Designing a nanobody against a DUF4160 protein

The target is a DUF4160 domain-containing protein from the Pasteurellaceae, and the sequence used may be one domain of it.

Target sequence: MPVILRFKGYVFFFYSNEGNPLEPAHIHVRNAESEAKFWLEPDISLARNDGFNSKELKEIFVIVETHRMQFTEAWYDYFS

Starting nanobody (VHH): EVQLVESGGGLVQAGGSLRLSCVASGITISNHVLAWYRQPPGNERDWVATIWRDTALYADSVKGRFTVSRDNAKNTLYLQMNSLEPEDTATYYCWDAKYEIWGQGTLVTVSS

A model of the two together, with the target as the first chain:
């Protein structure tokens, strides 16, 4: 489970046991109680939310947008 | 053509303040995710702050000293830098997430 970024108590990561990506590039994010999935392409969008409230999701969106190039580069580097 | 142009950099004494501007042309930046990065001499470009609507995030190294803001009527992003330290010496860049474009940068030098 490669962790790409830790910020403000959020952990951004990929699941290492995904095979060839059957899905477009994405990033998982969690804290102690909640997890979400964001698509990285073509635009940043929420794919799944398990427990984050709207304030947290807005904050996570801004973090993902800020680090979009880092996350996208890490995805293709890891799953190539 | 779409451009971001930074200005407001210069030489300042430690403890001083500067306000950077980033003027966008060829686009309207309202509702865009906008950010400031900086590149210290001989180092990689580091994230400083991001703003989207009324949500702002800051790197720990600048939190409490720097404030990012925007003026949609002037199509301009700002960075107010207070309590400057020599470690803040860098070229500062603005960035627009939607178009994935950078400005040319403005140099800030903080002397002790």
């Amino acid at each position: 489970m490669p962790v790409i970024l830790r910020f403000k108590g959020y952990v951004f990561f990929f699941y290492s046991n995904e095979g060839n990506p059957l899905e477009p590039a994405h990033i998982h994010v969690r804290n102690a109680e909640s997890e979400a999935k964001f698509w990285l392409e073509p635009d940043i969008s929420l794919a799944r939310n398990d427990g984050f409230n709207s304030k947290e999701l807005k904050e996570i969106f801004v973090i993902v947008e800020t680090h979009r190039m880092q996350f996208t580069e890490a995805w293709y580097d890891y799953f190539s | 053509e779409v451009q971001l142009v930074e200005s407001g950099g210069g030489l300042v004494q430690a403890g001083g303040s500067l306000r950077l501007s980033c003027v966008a042309s060829g686009i309207t930046i309202s509702n865009h995710v906008l950010a400031w990065y900086r590149q210290p001499p001989g180092n990689e470009r580091d994230w400083v702050a991001t703003i989207w609507r009324d949500t702002a995030l800051y790197a720990d190294s600048v939190k409490g000293r720097f404030t990012v803001s925007r003026d949609n009527a002037k199509n301009t992003l700002y960075l107010q830098m207070n309590s400057l330290e020599p470690e803040d010496t860098a070229t500062y860049y603005c960035w627009d997430a939607k178009y994935e474009i950078w400005g040319q940068g403005t140099l800030v030098t903080v002397s002790s």

The site centers on a helical stretch of the target from Lys55 to Arg68, where Phe61, Val62 and Ile63 lie among charged and polar residues. Phe7 on a strand and Lys8 and Asp43 in loops complete it. Both chains are numbered sequentially, without an antibody numbering scheme.

Every complex here is a computer model, and every binding outcome is a prediction rather than a measurement. Mutations are always in the nanobody, and each design is built from and compared with the current lead, initially the starting sequence.

1. What does W52M do? The nanobody's Trp52, in CDR2, rests against target Lys58, Phe61 and Val62. Result: The mutation is predicted to be harmful, and the start remains the lead. No reliable binding pose emerges. Methionine is hydrophobic, but probably cannot replace the broad, rigid face of the indole ring.

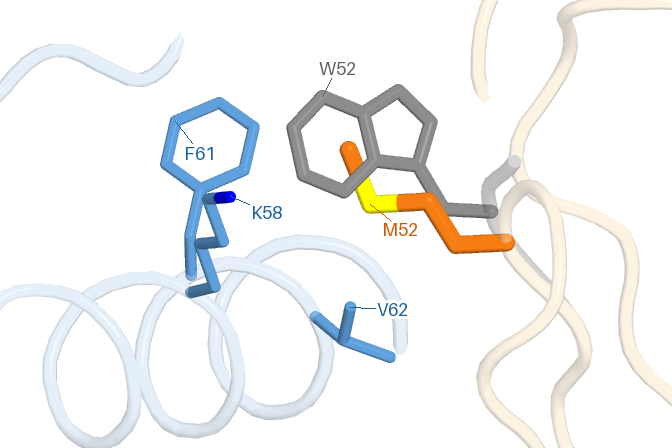
W52M near target Lys58, Phe61 and Val62, with the old side chain in gray, the new one in orange and target residues in blue. Dashes in these pictures mark polar contacts in a single prediction; the text goes by what most predictions agree on, which may be fewer bonds.

2. How does W95A fare? Trp95, in the nanobody's CDR3, only grazes target Glu65, Thr66 and Met69. Result: The design ranks higher and becomes the current lead. Ala95 makes no lasting contact, but the nanobody's Lys98 gains a salt bridge to target Asp43. Its Tyr37 loses a hydrogen bond to the target's Thr66 backbone, and its Glu100 loses a salt bridge to target Arg68. Removing a bulky, little-used ring may let the nanobody settle differently.

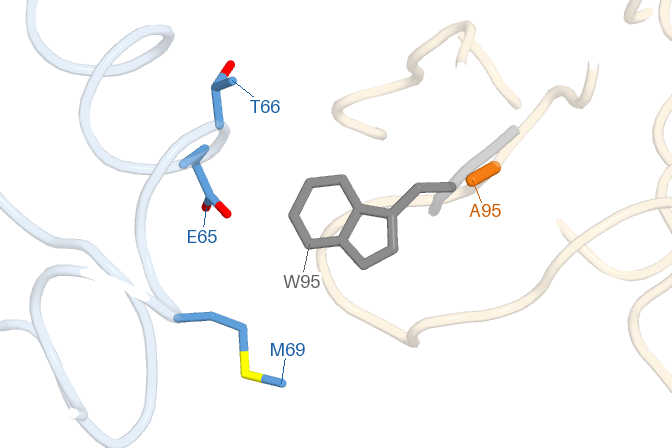
W95A beside target Glu65, Thr66 and Met69.

3. What happens with V33Y? In the lead, CDR1 residue Val33 lies against target Phe61 and Glu65. Result: The design is a far poorer predicted binder and is set aside. The model cannot place it with confidence, perhaps because tyrosine is too large for the space beside the helix.

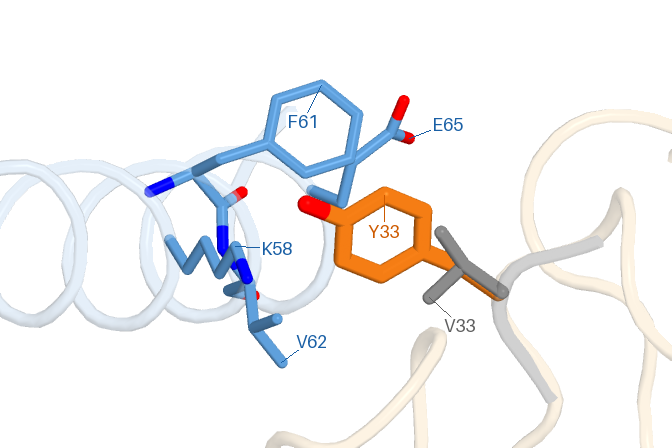
V33Y overlaid on the earlier pose, near target Phe61, Val62 and Glu65.

4. What about W52Y+T55K, both in CDR2? Trp52 covers target Lys58, Phe61 and Val62, and Thr55 also touches that valine. Result: This pair ranks far lower and is dropped. No dependable pose is found. A smaller ring may cover less of the helix, and the new lysine may be repelled by target Lys55 and Lys58, but the two effects cannot be separated.

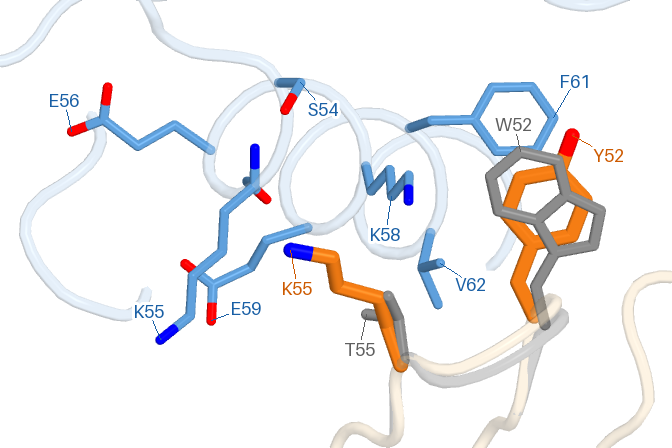
W52Y+T55K overlaid on the earlier pose, near target Lys55, Lys58, Glu59, Phe61 and Val62.

5. How does W52N+D54N compare? Trp52 contacts target Lys58, Phe61 and Val62, while its CDR2 neighbor Asp54 has no stable partner on the target. Result: The design is predicted to bind much more weakly, so the lead stands. Its placement is uncertain. Putting a small polar amide over hydrophobic residues is the likelier cause, although losing the aspartate's charge could contribute.

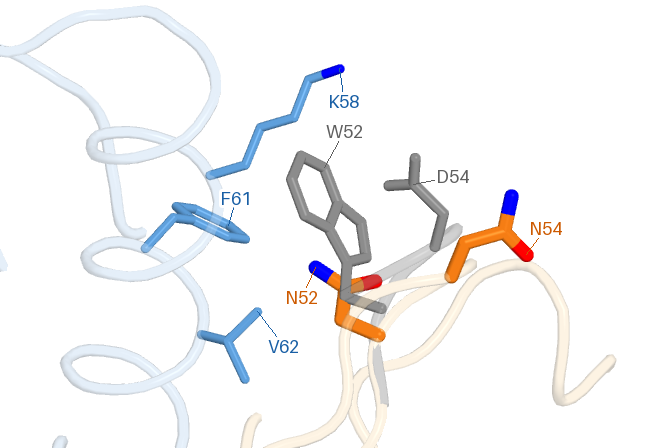
W52N+D54N with target Lys58, Phe61 and Val62.

6. What comes of V33L+Y58R? Val33 touches target Phe61 and Glu65, and the nanobody's Tyr58, in CDR2, just brushes target Phe7. Result: This is a better predicted binder, and both mutations are carried forward. Leu33 meets target Val62 and Glu65, while Arg58 stays marginal. Framework Trp47 gains contact with target His67. The nanobody's Thr50 loses contact with target Val62, its Leu57 leaves target Lys8, and its Lys63 no longer sits near that like-charged lysine. Leucine's extra reach and the eased repulsion may both help, but neither mutation is tested alone.

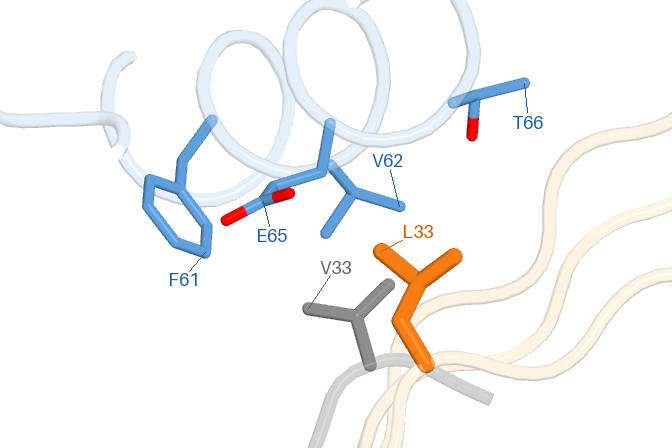
V33L among target Phe61, Val62, Glu65 and Thr66.

7. What is the effect of A97Q? Ala97, in CDR3, makes no consistent contact with the target. Result: The mutation is predicted to be very harmful and is not kept. There is no trustworthy pose, and the contacts do not explain why. A longer side chain might crowd the interface or alter the loop.

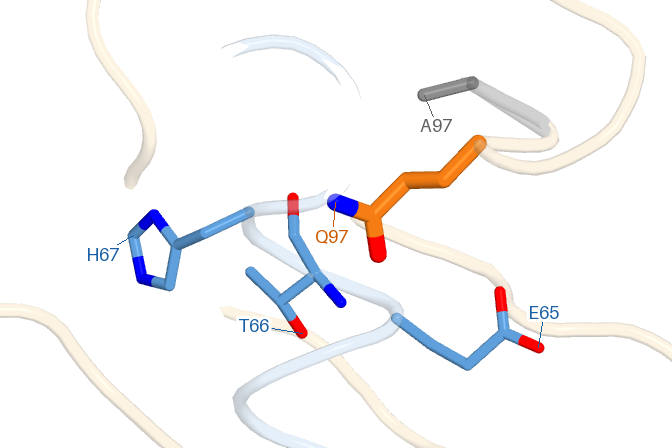
A97Q overlaid on the earlier pose, near target Glu65, Thr66 and His67.

8. Where does K98T rank? CDR3 residue Lys98 forms a salt bridge with target Asp43 and lies against target Arg68. Result: It ranks far below the current lead, which keeps its lysine. The model settles on no clear binding mode. Threonine is short and uncharged, so loss of the pairing with the aspartate is the likely reason.

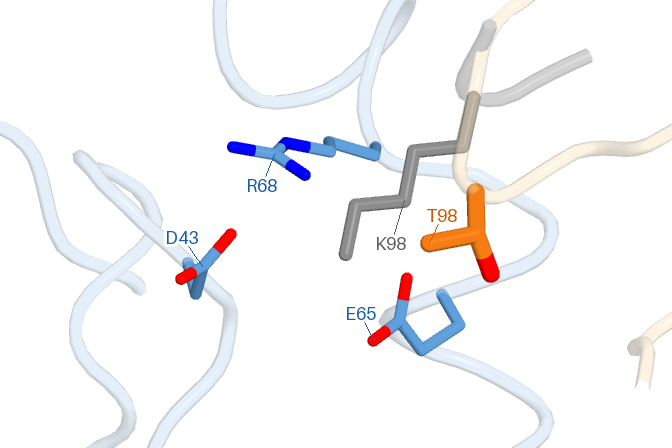
K98T with target Asp43, Glu65 and Arg68.

9. And L33G+K98P? Leu33 sits against target Val62 and Glu65, while Lys98 pairs with target Asp43 and touches target Arg68. Result: Predicted binding is much weaker, and neither mutation is adopted. No convincing complex forms in the model. Glycine removes a packing side chain, proline removes the charge, and either could reshape its loop.

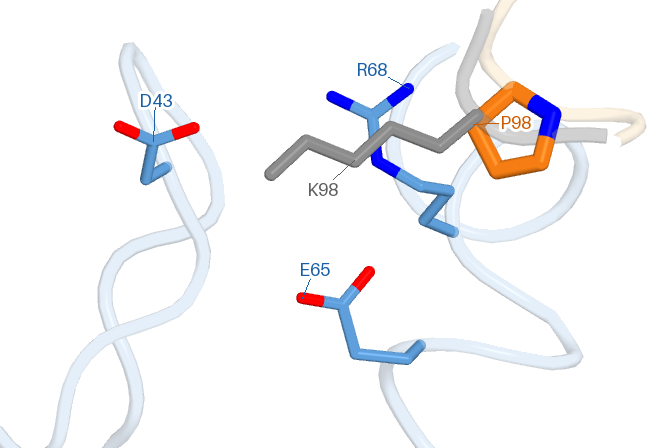
K98P overlaid on the earlier pose, near target Asp43, Glu65 and Arg68.

10. What does L57I do? Leu57, in CDR2, nestles against target Phe7, Val62 and Ile63. Result: The mutation is predicted to be helpful and joins the lead. Ile57 touches the same three residues, and the nanobody's Thr50 regains contact with target Val62. Isoleucine is the same size as leucine but branches nearer the backbone, which may fit this hydrophobic patch more snugly.

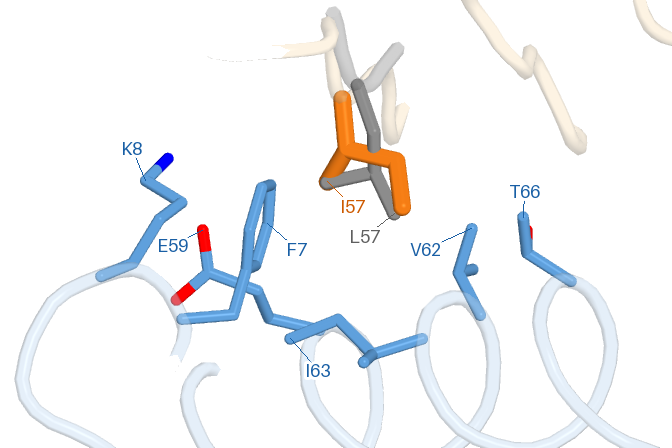
L57I beside target Phe7, Val62, Ile63 and Thr66.

11. How does T50M+W52M perform? In CDR2, Thr50 touches target Val62 and hydrogen-bonds to target Thr66, while Trp52 rests on target Phe61 and Val62. Result: The design is a much poorer predicted binder and is discarded. Its pose cannot be trusted. W52M was already unfavorable alone, and Met50 lacks the hydroxyl for the hydrogen bond, which may add to the cost.

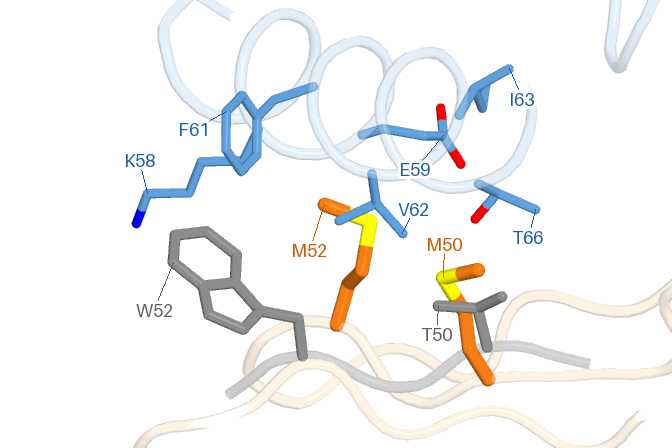
T50M+W52M overlaid on the earlier pose, near target Phe61, Val62, Ile63 and Thr66.

12. What follows from L33H+T50K? Leu33 now contacts target Glu65, and Thr50 lies against target Val62 while bonding to target Thr66. Result: The pair ranks far lower, leaving the lead unchanged. The model gives no secure placement. A polar ring may fit poorly in leucine's place, and a long, charged lysine may not suit threonine's close quarters.

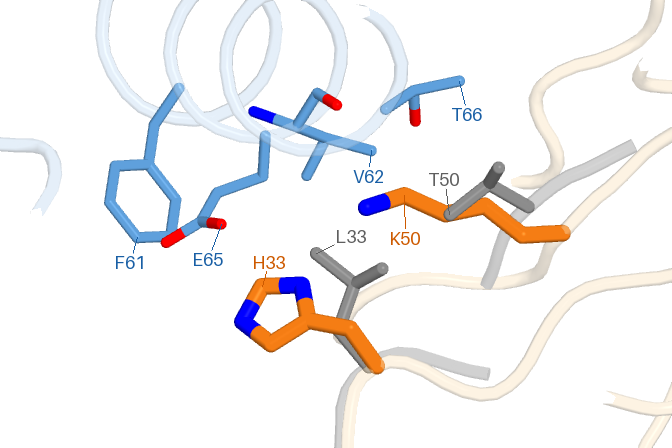
L33H+T50K overlaid on the earlier pose, near target Phe61, Val62, Glu65 and Thr66.

13. How does T55I+R58L fare? The nanobody's Thr55 touches target Val62, and its Arg58 only skims target Phe7. Result: The design is predicted to bind more tightly and takes over as the current lead. Ile55 reaches target Lys58 and Glu59 as well as Val62, while Leu58 remains peripheral. Isoleucine keeps threonine's branching and adds nonpolar surface that can lie along the carbon stems of those charged residues. That is a plausible source of the gain, though R58L may share the credit.

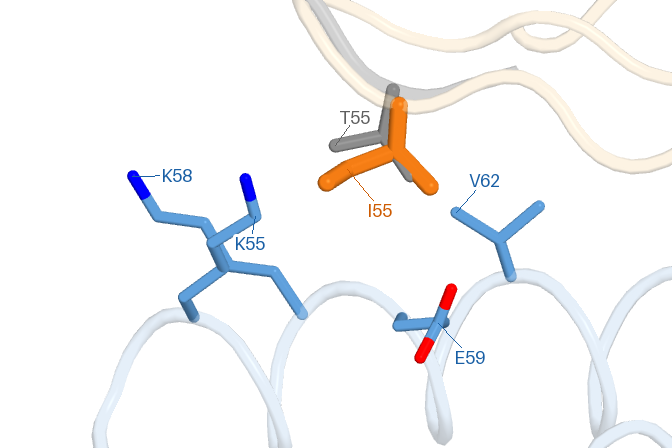
T55I beside target Lys55, Lys58, Glu59 and Val62.

14. What about I55H+L58F? The nanobody's Ile55 spans target Lys58, Glu59 and Val62, and its Leu58 hardly meets target Phe7. Result: This design ranks much lower and is not retained. No firm pose is predicted. Histidine's flat, polar ring may not reproduce isoleucine's packing, and the phenylalanine's part is unclear.

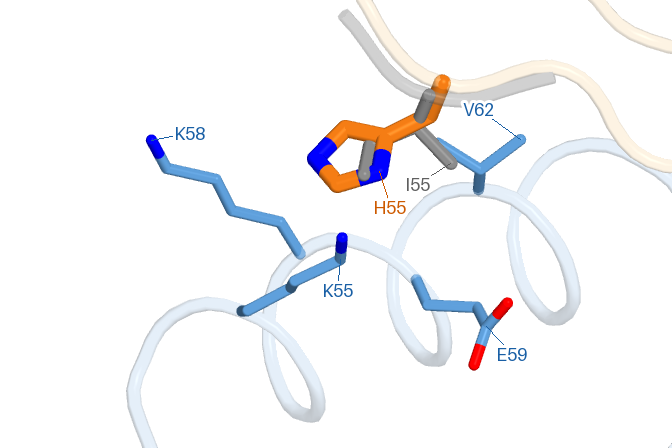
I55H overlaid on the earlier pose, near target Lys55, Lys58, Glu59 and Val62.

15. What happens with T50Y? Thr50 contacts target Val62 and hydrogen-bonds to target Thr66. Result: The mutation is predicted to be strongly harmful, so threonine stays. The model finds no reliable fit. Tyrosine also has a hydroxyl, but holds it at the far end of a large ring. Together with the methionine and lysine designs, this suggests little spare room here.

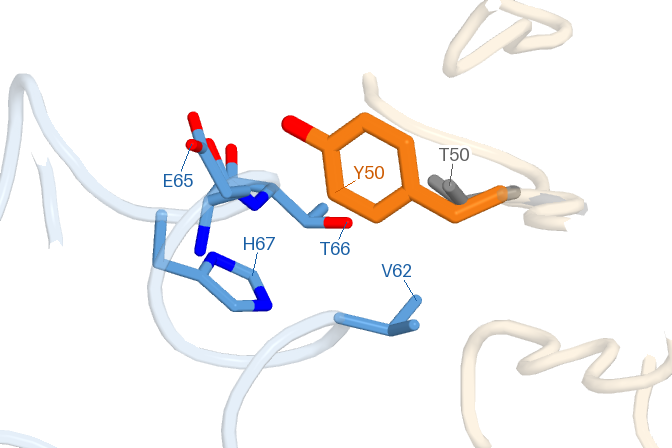
T50Y overlaid on the earlier pose, near target Val62, Glu65, Thr66 and His67.

16. How does W52Y+L58R compare? Trp52 covers target Phe61 and Val62, and the nanobody's Leu58 lightly touches target Phe7. Result: The design is a poorer predicted binder, and the lead holds. Tyr52 keeps both contacts, Arg58 remains at the fringe, and the nanobody's Asp54 gains a salt bridge to target Lys58. The smaller ring may pack less fully, or the return to arginine may cost something. Either way, the added salt bridge does not make up the difference.

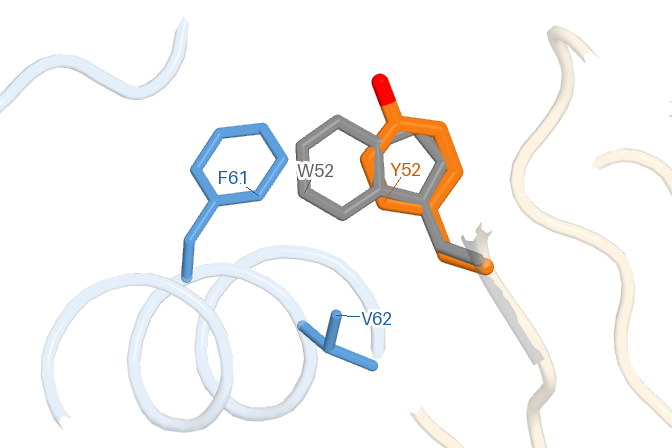
W52Y against target Phe61 and Val62.

17. What comes of I55R+L58S? The nanobody's Ile55 lies along target Lys58, Glu59 and Val62, while its Leu58 grazes target Phe7. Result: The design is predicted to bind far more weakly and is set aside. Its binding mode is unresolved. Arginine could in principle pair with target Glu59, but it gives up compact packing and brings positive charge near the target's lysines. Serine's contribution is unknown.

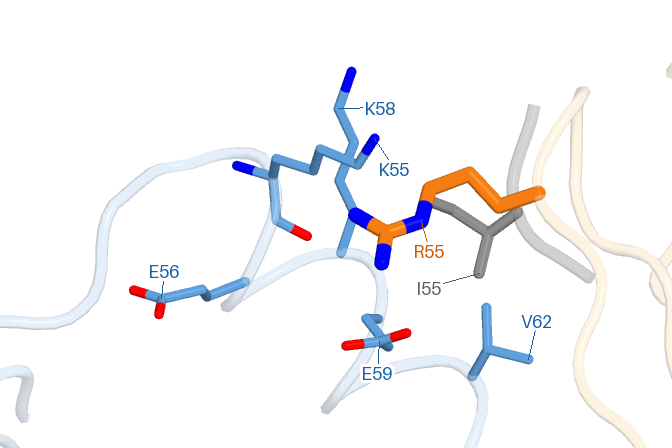
I55R overlaid on the earlier pose, near target Lys55, Lys58, Glu59 and Val62.

18. Where does I55H+K98E rank? Ile55 contacts target Lys58, Glu59 and Val62, and Lys98 forms its salt bridge with target Asp43. Result: It ranks far lower and is dropped. The model cannot position it with confidence. Glutamate would be expected to repel the aspartate, and histidine may again disturb packing on the helix.

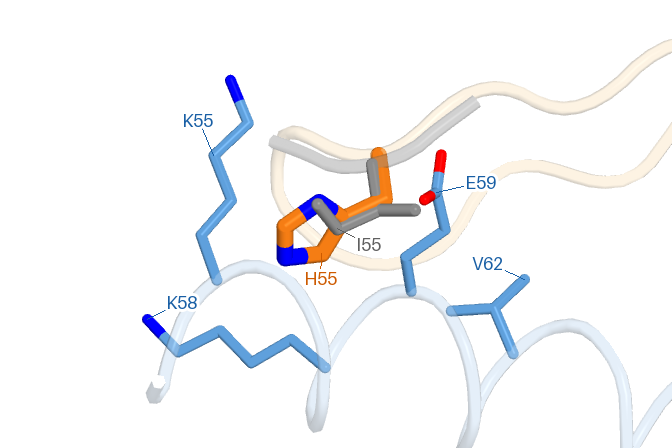
I55H overlaid on the earlier pose, with target Lys55, Lys58, Glu59 and Val62.

19. What does I57F+K98H do? Ile57 sits against target Phe7, Val62 and Ile63, and Lys98 pairs with target Asp43. Result: The pair is predicted to be very harmful and is not adopted. No dependable pose emerges. Phenylalanine may overfill the hydrophobic patch, while histidine, shorter and mostly neutral, is probably a weak partner for the aspartate.

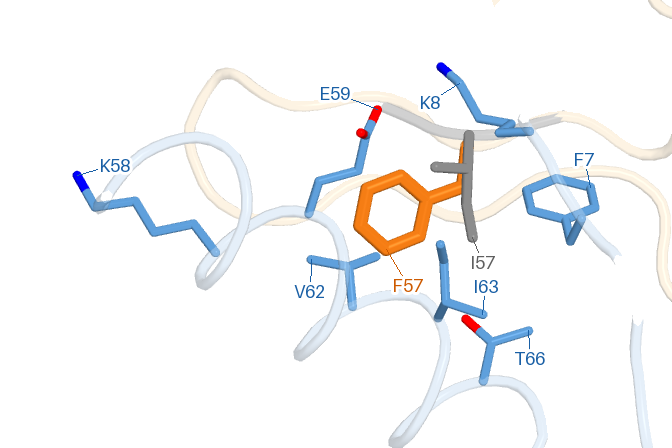
I57F overlaid on the earlier pose, near target Phe7, Val62, Ile63 and Thr66.

The best design overall is design 13, which differs from the start by V33L+T55I+L57I+Y58L+W95A. It ranks far above the starting nanobody, and its interface is modeled with confidence.

Final sequence: EVQLVESGGGLVQAGGSLRLSCVASGITISNHLLAWYRQPPGNERDWVATIWRDIAILADSVKGRFTVSRDNAKNTLYLQMNSLEPEDTATYYCADAKYEIWGQGTLVTVSS

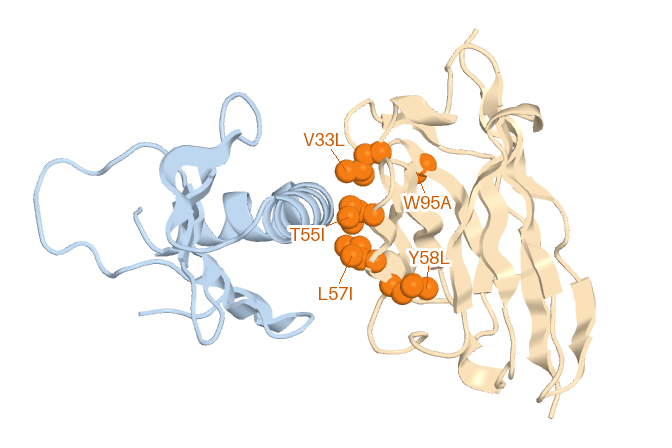
The final complex, with the target in pale blue, the nanobody in pale orange and side chains that differ from the start as orange spheres.

For this target, the predictions favor closely fitted hydrophobic packing around its Val62, supplied mainly by CDR2. They favor tryptophan at nanobody position 52 over target Phe61 and Val62, isoleucine at 55 along target Lys58, Glu59 and Val62, and isoleucine at 57 against target Phe7, Val62 and Ile63. The nanobody's Leu33 adds a medium-sized aliphatic contact with target Glu65. Its framework Trp47, never varied, covers target Phe7, Thr66 and His67.

Two polar contacts complete the modeled interface: a small hydroxyl-bearing threonine at nanobody position 50 bonds to target Thr66, and a long, positive lysine at 98 pairs with target Asp43. Alanine is favored over tryptophan at nanobody position 95 and over glutamine at 97, while position 58 makes little contact and shows no clear preference.

The predictions argue against replacing the nanobody's Trp52 or Lys98 and against tyrosine at 33 or 50. With less certainty, because these mutations come only in pairs, they also disfavor glycine or histidine at 33, long side chains at 50, lysine, arginine or histidine at 55, and phenylalanine at 57.